Scientist: How does a small helical binder grip a surface where hydrophobic side chains lie among charged and polar groups? Our target is an HRDC domain-containing protein from Alphaproteobacteria.

The target sequence is: MSTEIRTFTIPDATAEEAQTQLSAFLRTVEVQRIETAYADGAWRVLVLFTDLRRKEESQQIEAAIAAALNGWRDKAAVQAGVTRDAVLSDDLVSEIARFAPTTEHELSIIMNARGLGAAPHGGEIVQVVRSTLDLLIDD

The starting 67-residue minibinder is: SLKEELKKILTQIFLPIFKQVSEEREKLMKKVKKGDKKAKRELAELEKFASGLSALFHSIFNAIEAL

A model of the two together, with the target as the first chain:
């Protein structure tokens, strides 16, 4: 998650207008840190933040990938006569959706991070992720 | 064990970088959908970086396994 920085100046002469702009901005972000200093008849405000719209977009993409993986594993489970968890665990669905690997090498980073070997059906899993991301581009 | 500790450290270094790559990929793909030609070139460069990152991870991981 990337941290962004923005500065504001609140001059004594136009403080109400400047404060309104700062307040409007703060409603659109997740604030991590605010630093202030007074100089030259104005407050200088530095805001470290995360953009809430970008966070929401990332969560929507993650949910779409998770839904696609669930659809895929339900079908694979029926075909193999096993439970959906035997195809791909709930925890791995969540992690794969979070990191959105588009190659088997990227998928292996996730698998190795969990102390697991190569993913069964790794090519199919990656293709589900790619297809979901490609659908979002076409929309 | 030493192998497991090294794998844990490797993972702790690489997962945050990979997450940043994934977030940037999503951002650029959205811009490409909107017709941003600069974003298309940036996405191609990001995929080159991601390929190198994956190869680097794999090389170090296999070296640890060989210990």
């Amino acid at each position: 998650m990337s941290t962004e920085i923005r500065t504001f100046t609140i001059p004594d002469a136009t403080a109400e207008e400047a404060q309104t702009q700062l307040s409007a901005f703060l409603r659109t972000v997740e604030v991590q840190r605010i630093e202030t200093a007074y100089a030259d008849g104005a407050w200088r405000v530095l805001v470290l933040f995360t953009d809430l719209r970008r966070k929401e977009e990332s969560q929507q993409i993650e949910a779409a990938i998770a839904a696609a993986l669930n659809g895929w594993r339900d079908k694979a489970a029926v075909q193999a006569g096993v439970t959906r968890d035997a195809v791909l665990s709930d925890d791995l669905v969540s992690e794969i959706a979070r990191f959105a690997p588009t190659t088997e090498h990227e998928l292996s980073i996730i698998m190795n991070a969990r102390g697991l070997g190569a993913a069964p059906h790794g090519g199919e899993i990656v293709q589900v992720v790619r297809s979901t991301l490609d659908l979002l581009i076409d929309d | 064990s030493l192998k497991e500790e090294l794998k844990k450290i490797l993972t702790q270094i690489f997962l945050p970088i990979f997450k940043q790559v994934s977030e940037e990929r999503e951002k650029l793909m959205k811009k490409v959908k909107k017709g941003d030609k600069k974003a298309k070139r940036e996405l191609a460069e990001l995929e080159k970086f991601a390929s190198g990152l994956s190869a680097l991870f794999h090389s170090i991981f296999n070296a640890i396994e060989a210990l």

Colleague: It has to cover nonpolar surface while leaving polar groups a partner or access to water. All structures and binding outcomes here are computed predictions rather than measurements.

Scientist: Each candidate mutates the running best binder. What about lysine in place of Met29, which rests against target Leu133 and Ile137 from helix 1?

Colleague: That is a large predicted loss. No reliable pose emerges, so I can only infer that a charge suits this hydrophobic patch poorly in the starting design.

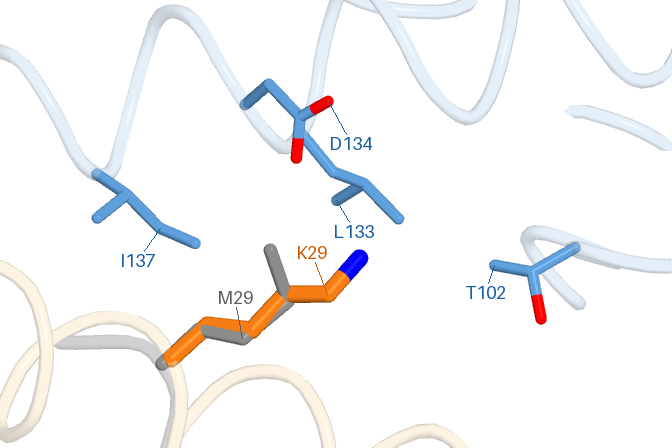
Lysine (orange) in place of Met29 (gray), overlaid on the earlier pose near target Leu133 and Ile137 (blue). These views use one predicted model apiece and draw its polar contacts as dashes; the text counts only contacts that most of the models share.

Scientist: And phenylalanine in place of Glu23, a helix 1 residue that hydrogen-bonds to the backbone of target Met1?

Colleague: It is inferior by the score. The ring reaches target Ile61, Leu133 and Ile137, but the binder shifts and its Ser22 loses a hydrogen bond to the target's Phe99 backbone. The rearrangement may cost more than the packing returns.

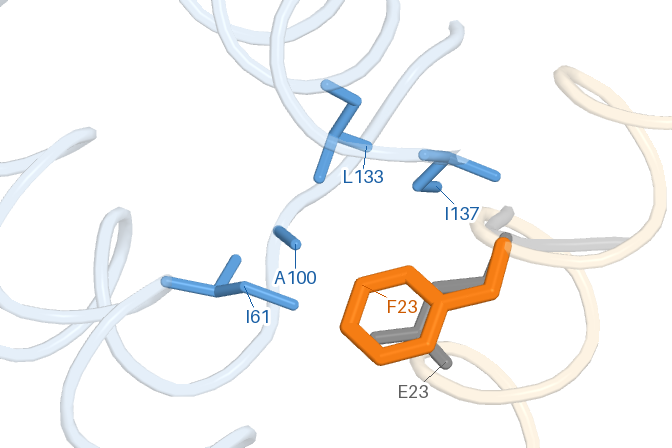
Phenylalanine in place of Glu23 near target Ile61, Leu133 and Ile137, with the old binder overlaid on the new pose.

Scientist: Leu15, on helix 1, touches target Phe99 and Ala113. What does phenylalanine in place of Leu15 do?

Colleague: The candidate is predicted to bind far more weakly. Its placement is uncertain; perhaps the ring is too bulky for the space leucine fills.

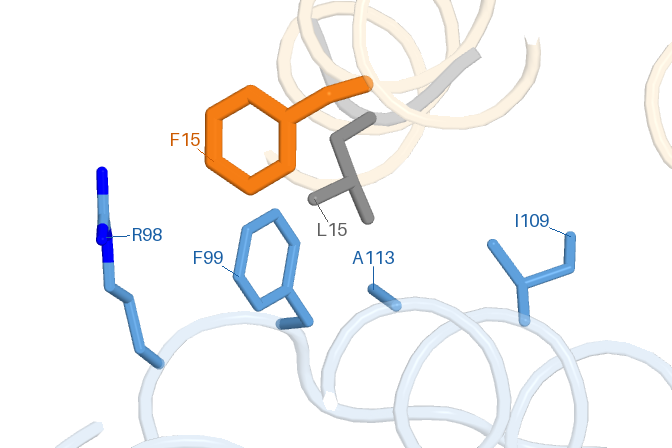
Phenylalanine in place of Leu15, overlaid on the earlier pose near target Phe99 and Ala113.

Scientist: On helix 2, what about tyrosine in place of Phe57, which lies against target Ile109 and Asn112?

Colleague: A large predicted gain makes this the running best. The ring keeps its contact with Ile109 and now hydrogen-bonds to Asn112. The added hydroxyl probably suits this boundary between nonpolar and polar surface.

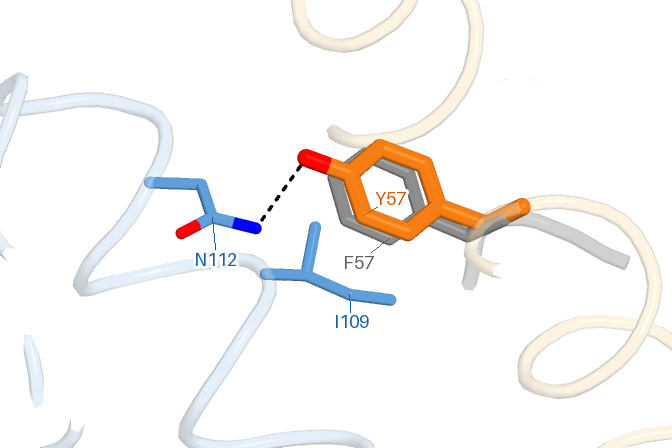
Tyrosine in place of Phe57, beside target Ile109 and Asn112.

Scientist: How about arginine in place of Glu26, which touches target Ile61 from helix 1?

Colleague: It is predicted to be harmful. Arginine also reaches target Leu133 and Ile137, but binder Lys19 loses its hydrogen bond to the target's Arg98 backbone. Extending a charge over hydrophobic surface may be costly.

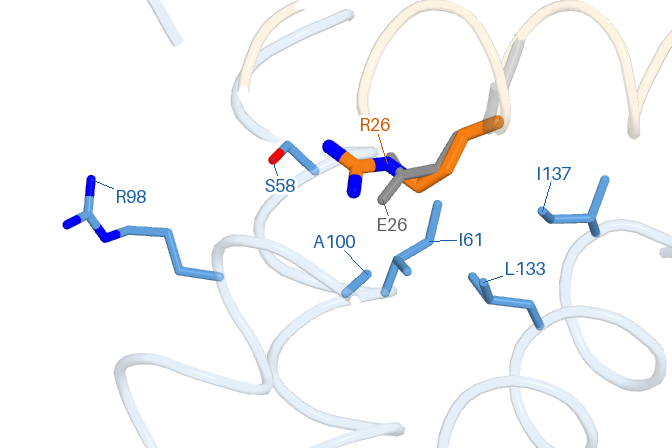
Arginine in place of Glu26, near target Ile61, Leu133 and Ile137.

Scientist: Besides making that backbone bond, Lys19 on helix 1 leans on target Phe99. What happens with isoleucine in place of Lys19?

Colleague: Predicted binding is much weaker, with no dependable pose. Isoleucine's side chain cannot donate a hydrogen bond, which likely matters here.

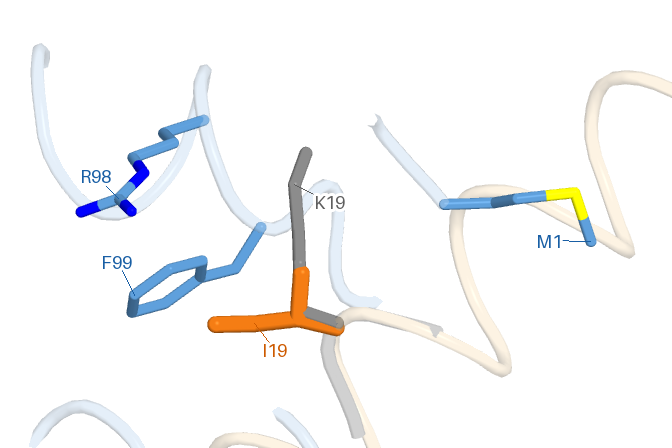
Isoleucine in place of Lys19, near target Arg98 and Phe99.

Scientist: And histidine in place of Lys30, the helix 1 residue forming a salt bridge with target Glu57?

Colleague: That is a predicted loss. Histidine touches target Glu57 and Ile61, but being shorter and mostly neutral, it probably cannot make up for the charge pair.

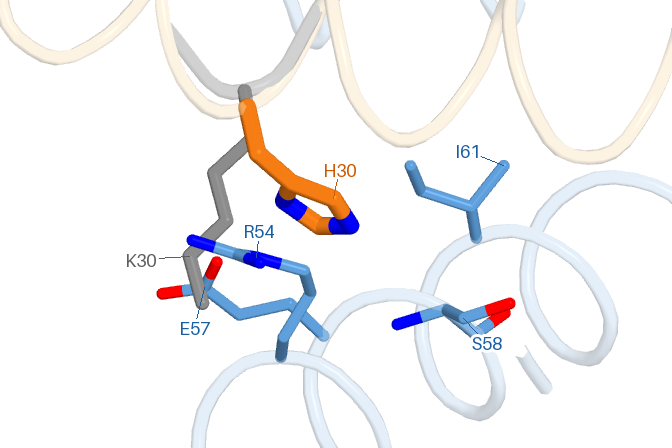
Histidine in place of Lys30 near target Glu57 and Ile61, with the old binder overlaid on the new pose.

Scientist: What about tryptophan in place of Lys19, where lysine meets the target's Arg98 backbone and Phe99?

Colleague: It is far inferior by the score, and no convincing pose appears. As with isoleucine, a slender chain ending in an amine seems hard to replace.

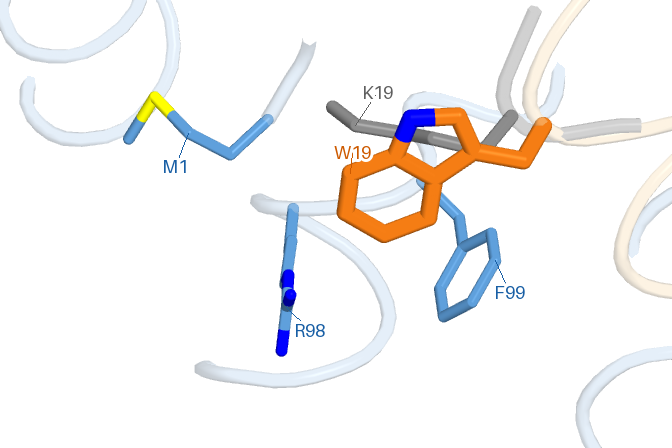
Tryptophan in place of Lys19, near target Arg98 and Phe99.

Scientist: And phenylalanine in place of Glu26, whose contact is target Ile61?

Colleague: This candidate is predicted to bind more tightly and becomes the running best. The ring spans target Ile61, Leu133, Leu136 and Ile137, while binder His58 gains a hydrogen bond to target Ser108. A broad, uncharged face likely suits this patch better than glutamate or arginine.

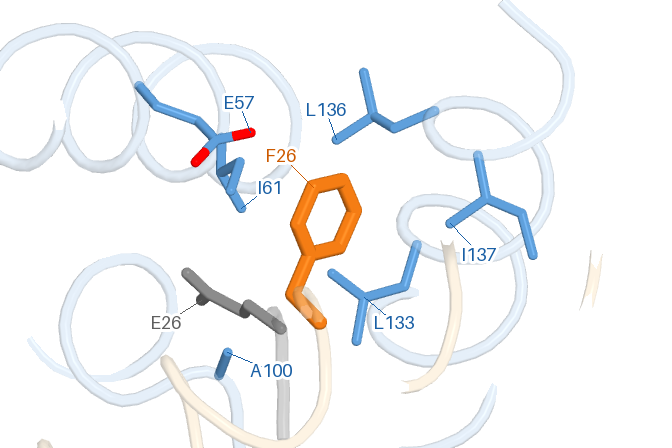
Phenylalanine in place of Glu26, among target Ile61, Leu133, Leu136 and Ile137.

Scientist: What does isoleucine in place of Met29 do, where methionine meets target Leu133 and Ile137?

Colleague: The mutation is predicted to be harmful. Isoleucine keeps both contacts, but the pose moves and binder Phe26 loses target Leu133, Leu136 and Ile137. Branching near the backbone may disturb the neighboring ring's fit.

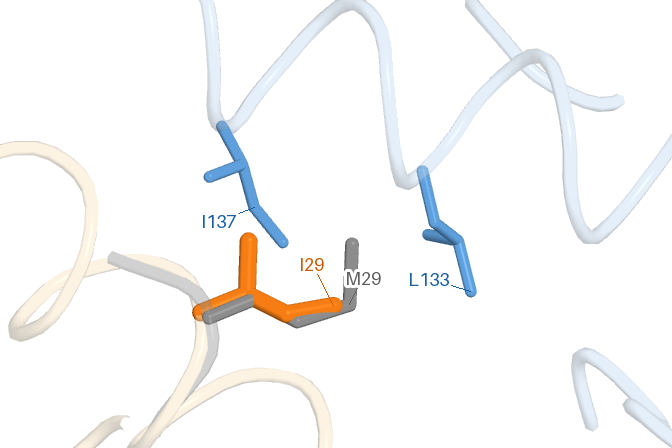
Isoleucine in place of Met29 near target Leu133 and Ile137, with the old binder overlaid on the new pose.

Scientist: How about leucine in place of Phe26, the ring covering target Ile61, Leu133, Leu136 and Ile137?

Colleague: The predicted loss is large. Leucine retains only Ile61 and Ile137, and binder Met29 loses target Leu133. Apparently the position needs breadth as well as hydrophobicity.

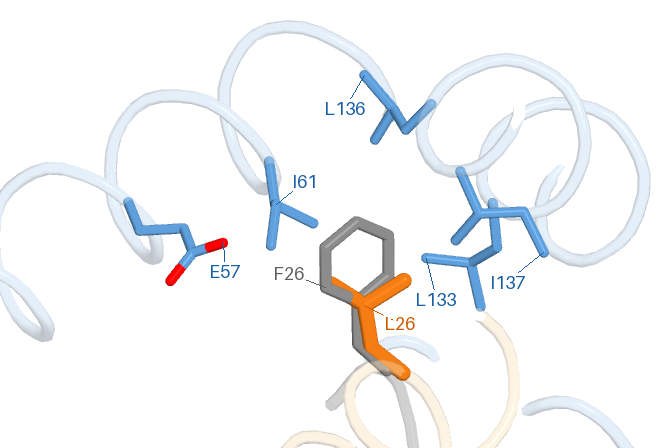
Leucine in place of Phe26, near target Ile61, Leu133, Leu136 and Ile137.

Scientist: And glutamate in place of Lys37, a helix 2 residue with no lasting target contact?

Colleague: It is predicted to be harmless, but is not carried forward. Glutamate finds no steady partner either, which probably explains why reversing the charge matters little.

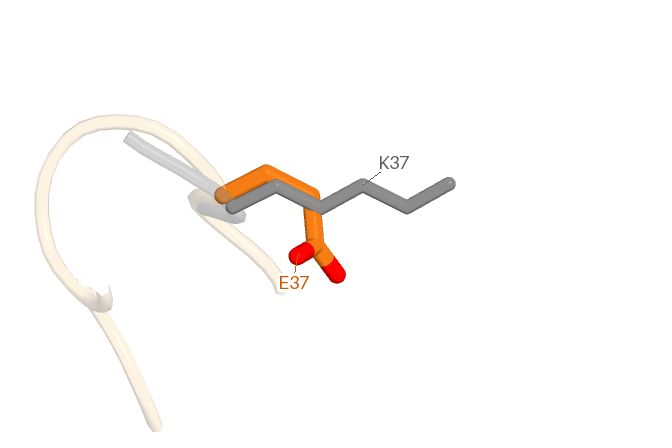
Glutamate in place of Lys37, with no target residue close enough to show.

Scientist: Take tyrosine in place of Lys19 with isoleucine in place of Phe26. Here lysine bonds to target Ser58 and the Arg98 backbone and touches Phe99, while phenylalanine covers the patch around target Leu133. What follows?

Colleague: The pair is far inferior by the score. Tyrosine touches target Arg98 and Phe99, trading lysine's hydrogen bonds for one to target Glu95. Isoleucine reaches only target Ile61 and Leu133. Both changes could contribute, and their effects cannot be separated.

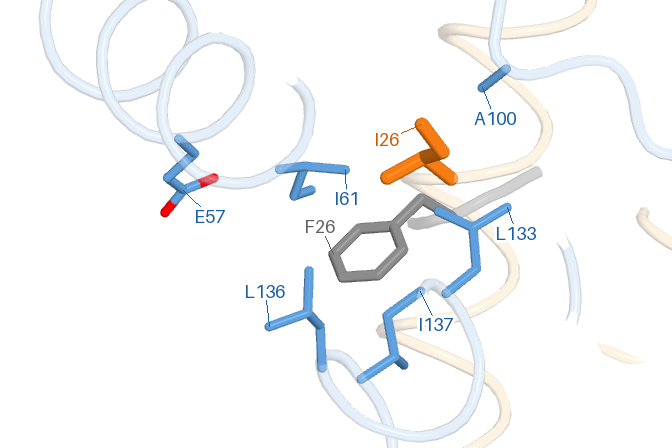
Isoleucine in place of Phe26, near target Ile61, Leu133, Leu136 and Ile137.

Scientist: What about glutamine in place of His58, which hydrogen-bonds from helix 2 to the target's Ser108 and His105 backbone?

Colleague: Predicted binding is about unchanged, and histidine stays. Glutamine only grazes target Ser108 and Asn112, suggesting those hydrogen bonds add little.

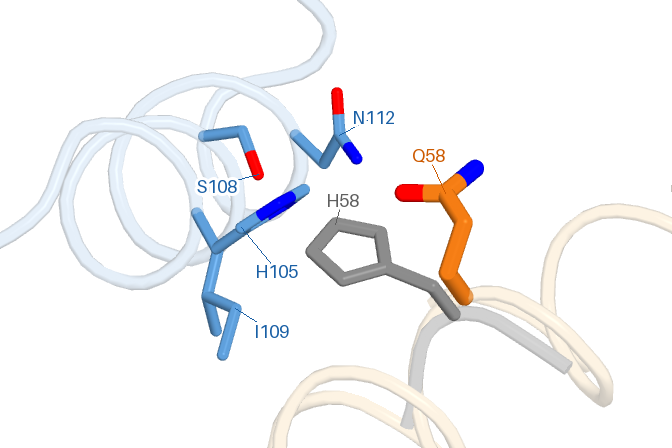
Glutamine in place of His58, near target His105, Ser108 and Asn112.

Scientist: On helix 1, consider leucine in place of Phe18 with glutamine in place of Lys27. The ring touches target Glu106 and Ile109, and the lysine has no regular partner. How do they fare?

Colleague: The candidate is superior by the score, so both mutations join the running best. Leucine fits against target Phe99, Glu106 and Ile110, and binder Leu15 also reaches Ile110. Glutamine lies against target Arg54 and hydrogen-bonds to target Glu57. Better packing, the new bond or both may be responsible.

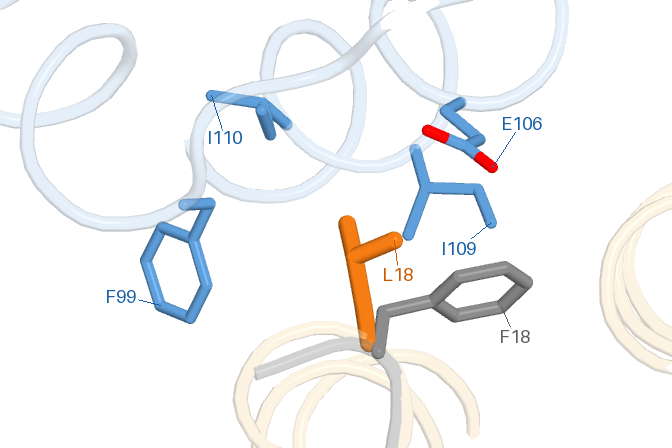
Leucine in place of Phe18, near target Phe99, Glu106, Ile109 and Ile110.

Scientist: And arginine in place of Phe26 with arginine in place of Met29, where both old residues cover target Leu133 and Ile137?

Colleague: Together they are predicted to be very harmful. Binder Arg26 keeps only target Ile61, while binder Arg29 touches target Ile137 and forms a salt bridge with target Asp134. That bridge seemingly cannot repay the lost hydrophobic cover.

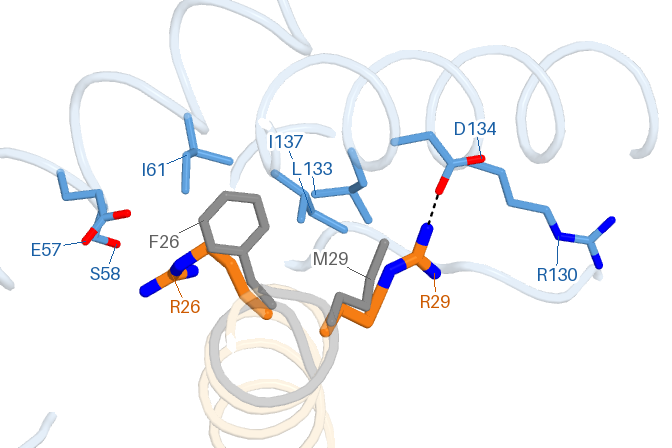
Arginines in place of Phe26 and Met29, near target Ile61, Leu133, Asp134 and Ile137.

Scientist: What about histidine in place of Thr11 with lysine in place of Met29? Threonine touches target Ala113 from helix 1, and methionine touches target Leu133 and Ile137.

Colleague: They are about level by the score, and neither is kept. Histidine meets target Asn112 and Ala113, while lysine retains Ile137. The contacts do not explain why lysine is tolerated now; histidine or the mutations already kept may compensate.

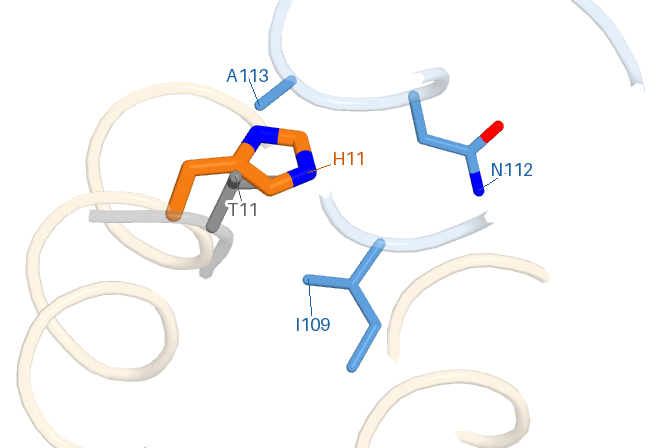
Histidine in place of Thr11, near target Asn112 and Ala113.

Scientist: On helix 1, Ser22 bonds to the target's Phe99 backbone, and Arg25 bonds to target Thr102 and pairs with target Glu106. What about asparagine in place of Ser22 with leucine in place of Arg25?

Colleague: The result is a predicted loss. Asparagine bonds to target Glu106 and the backbone of target Phe99 and Ala100, but leucine makes no stable contact, and binder Leu18 loses some packing. Removing arginine may outweigh the new bonds, though neither mutation is tested alone.

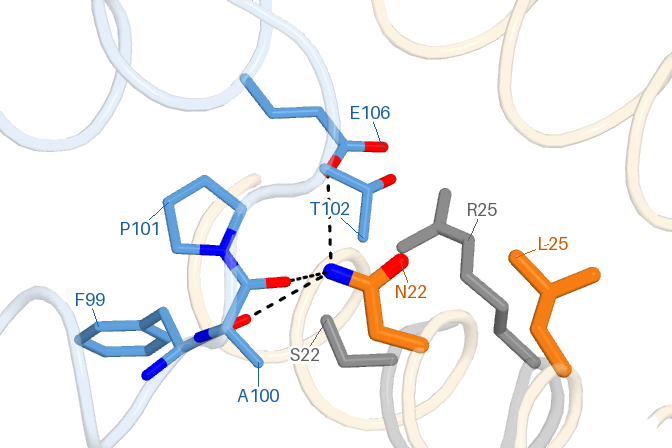
Asparagine in place of Ser22 and leucine in place of Arg25, near target Phe99, Thr102 and Glu106.

Scientist: And tryptophan in place of Thr11, which rests on target Ala113?

Colleague: It is predicted to be neutral, so threonine remains. The ring touches target Asn112 and Ala113, while binder Leu15 loses target Ile110. This position seems to accept bulk without rewarding it.

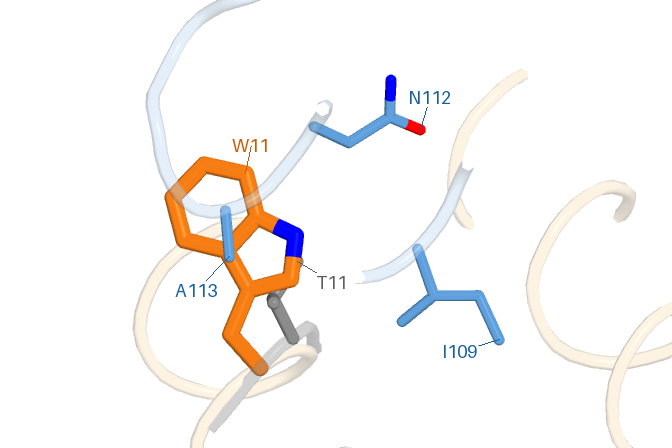
Tryptophan in place of Thr11, near target Asn112 and Ala113.

Scientist: Which design is best overall?

Colleague: The one with leucine in place of Phe18, phenylalanine in place of Glu26, glutamine in place of Lys27 and tyrosine in place of Phe57. It is far superior to the start by the score, with a confidently predicted interface.

Its sequence is: SLKEELKKILTQIFLPILKQVSEERFQLMKKVKKGDKKAKRELAELEKFASGLSALYHSIFNAIEAL

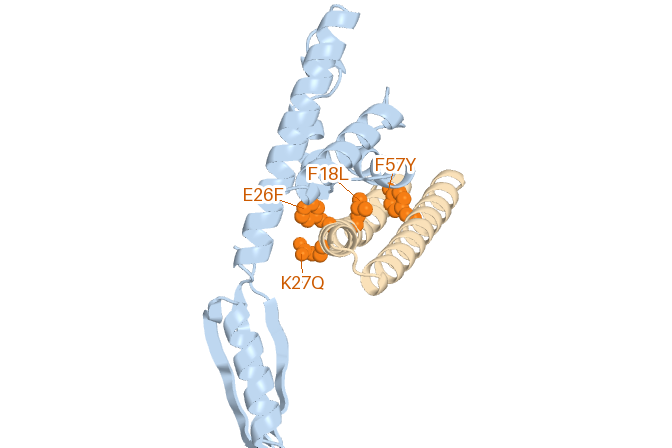
The final complex, with the target pale blue, the binder pale orange and side chains that differ from the start as orange spheres.

Scientist: So what does this target want from a binder?

Colleague: The predictions favor a broad aromatic ring at binder position 26, with flexible Met29 beside it, over the target patch of Ile61, Leu133, Leu136 and Ile137. Leucines at binder positions 15 and 18 cover target Phe99 and Ile110. On helix 2, they favor Tyr57, which combines packing with a hydrogen bond to target Asn112.

Around that packing, they favor keeping binder Lys19 for the target's Arg98 backbone and binder Lys30 for target Glu57. Support for the binder's Ser22 and Arg25, and for its Leu18 and Gln27, comes only from paired mutations. Binder positions 11, 37 and 58 tolerate the changes tried.

The predictions argue against charged or smaller aliphatic side chains at binder position 26, phenylalanine at 15 or 23, isoleucine at 29 and hydrophobic replacements at 19. Charge at 29 is risky and depends on context. Added contacts are no guarantee of a predicted gain, especially when existing ones are lost.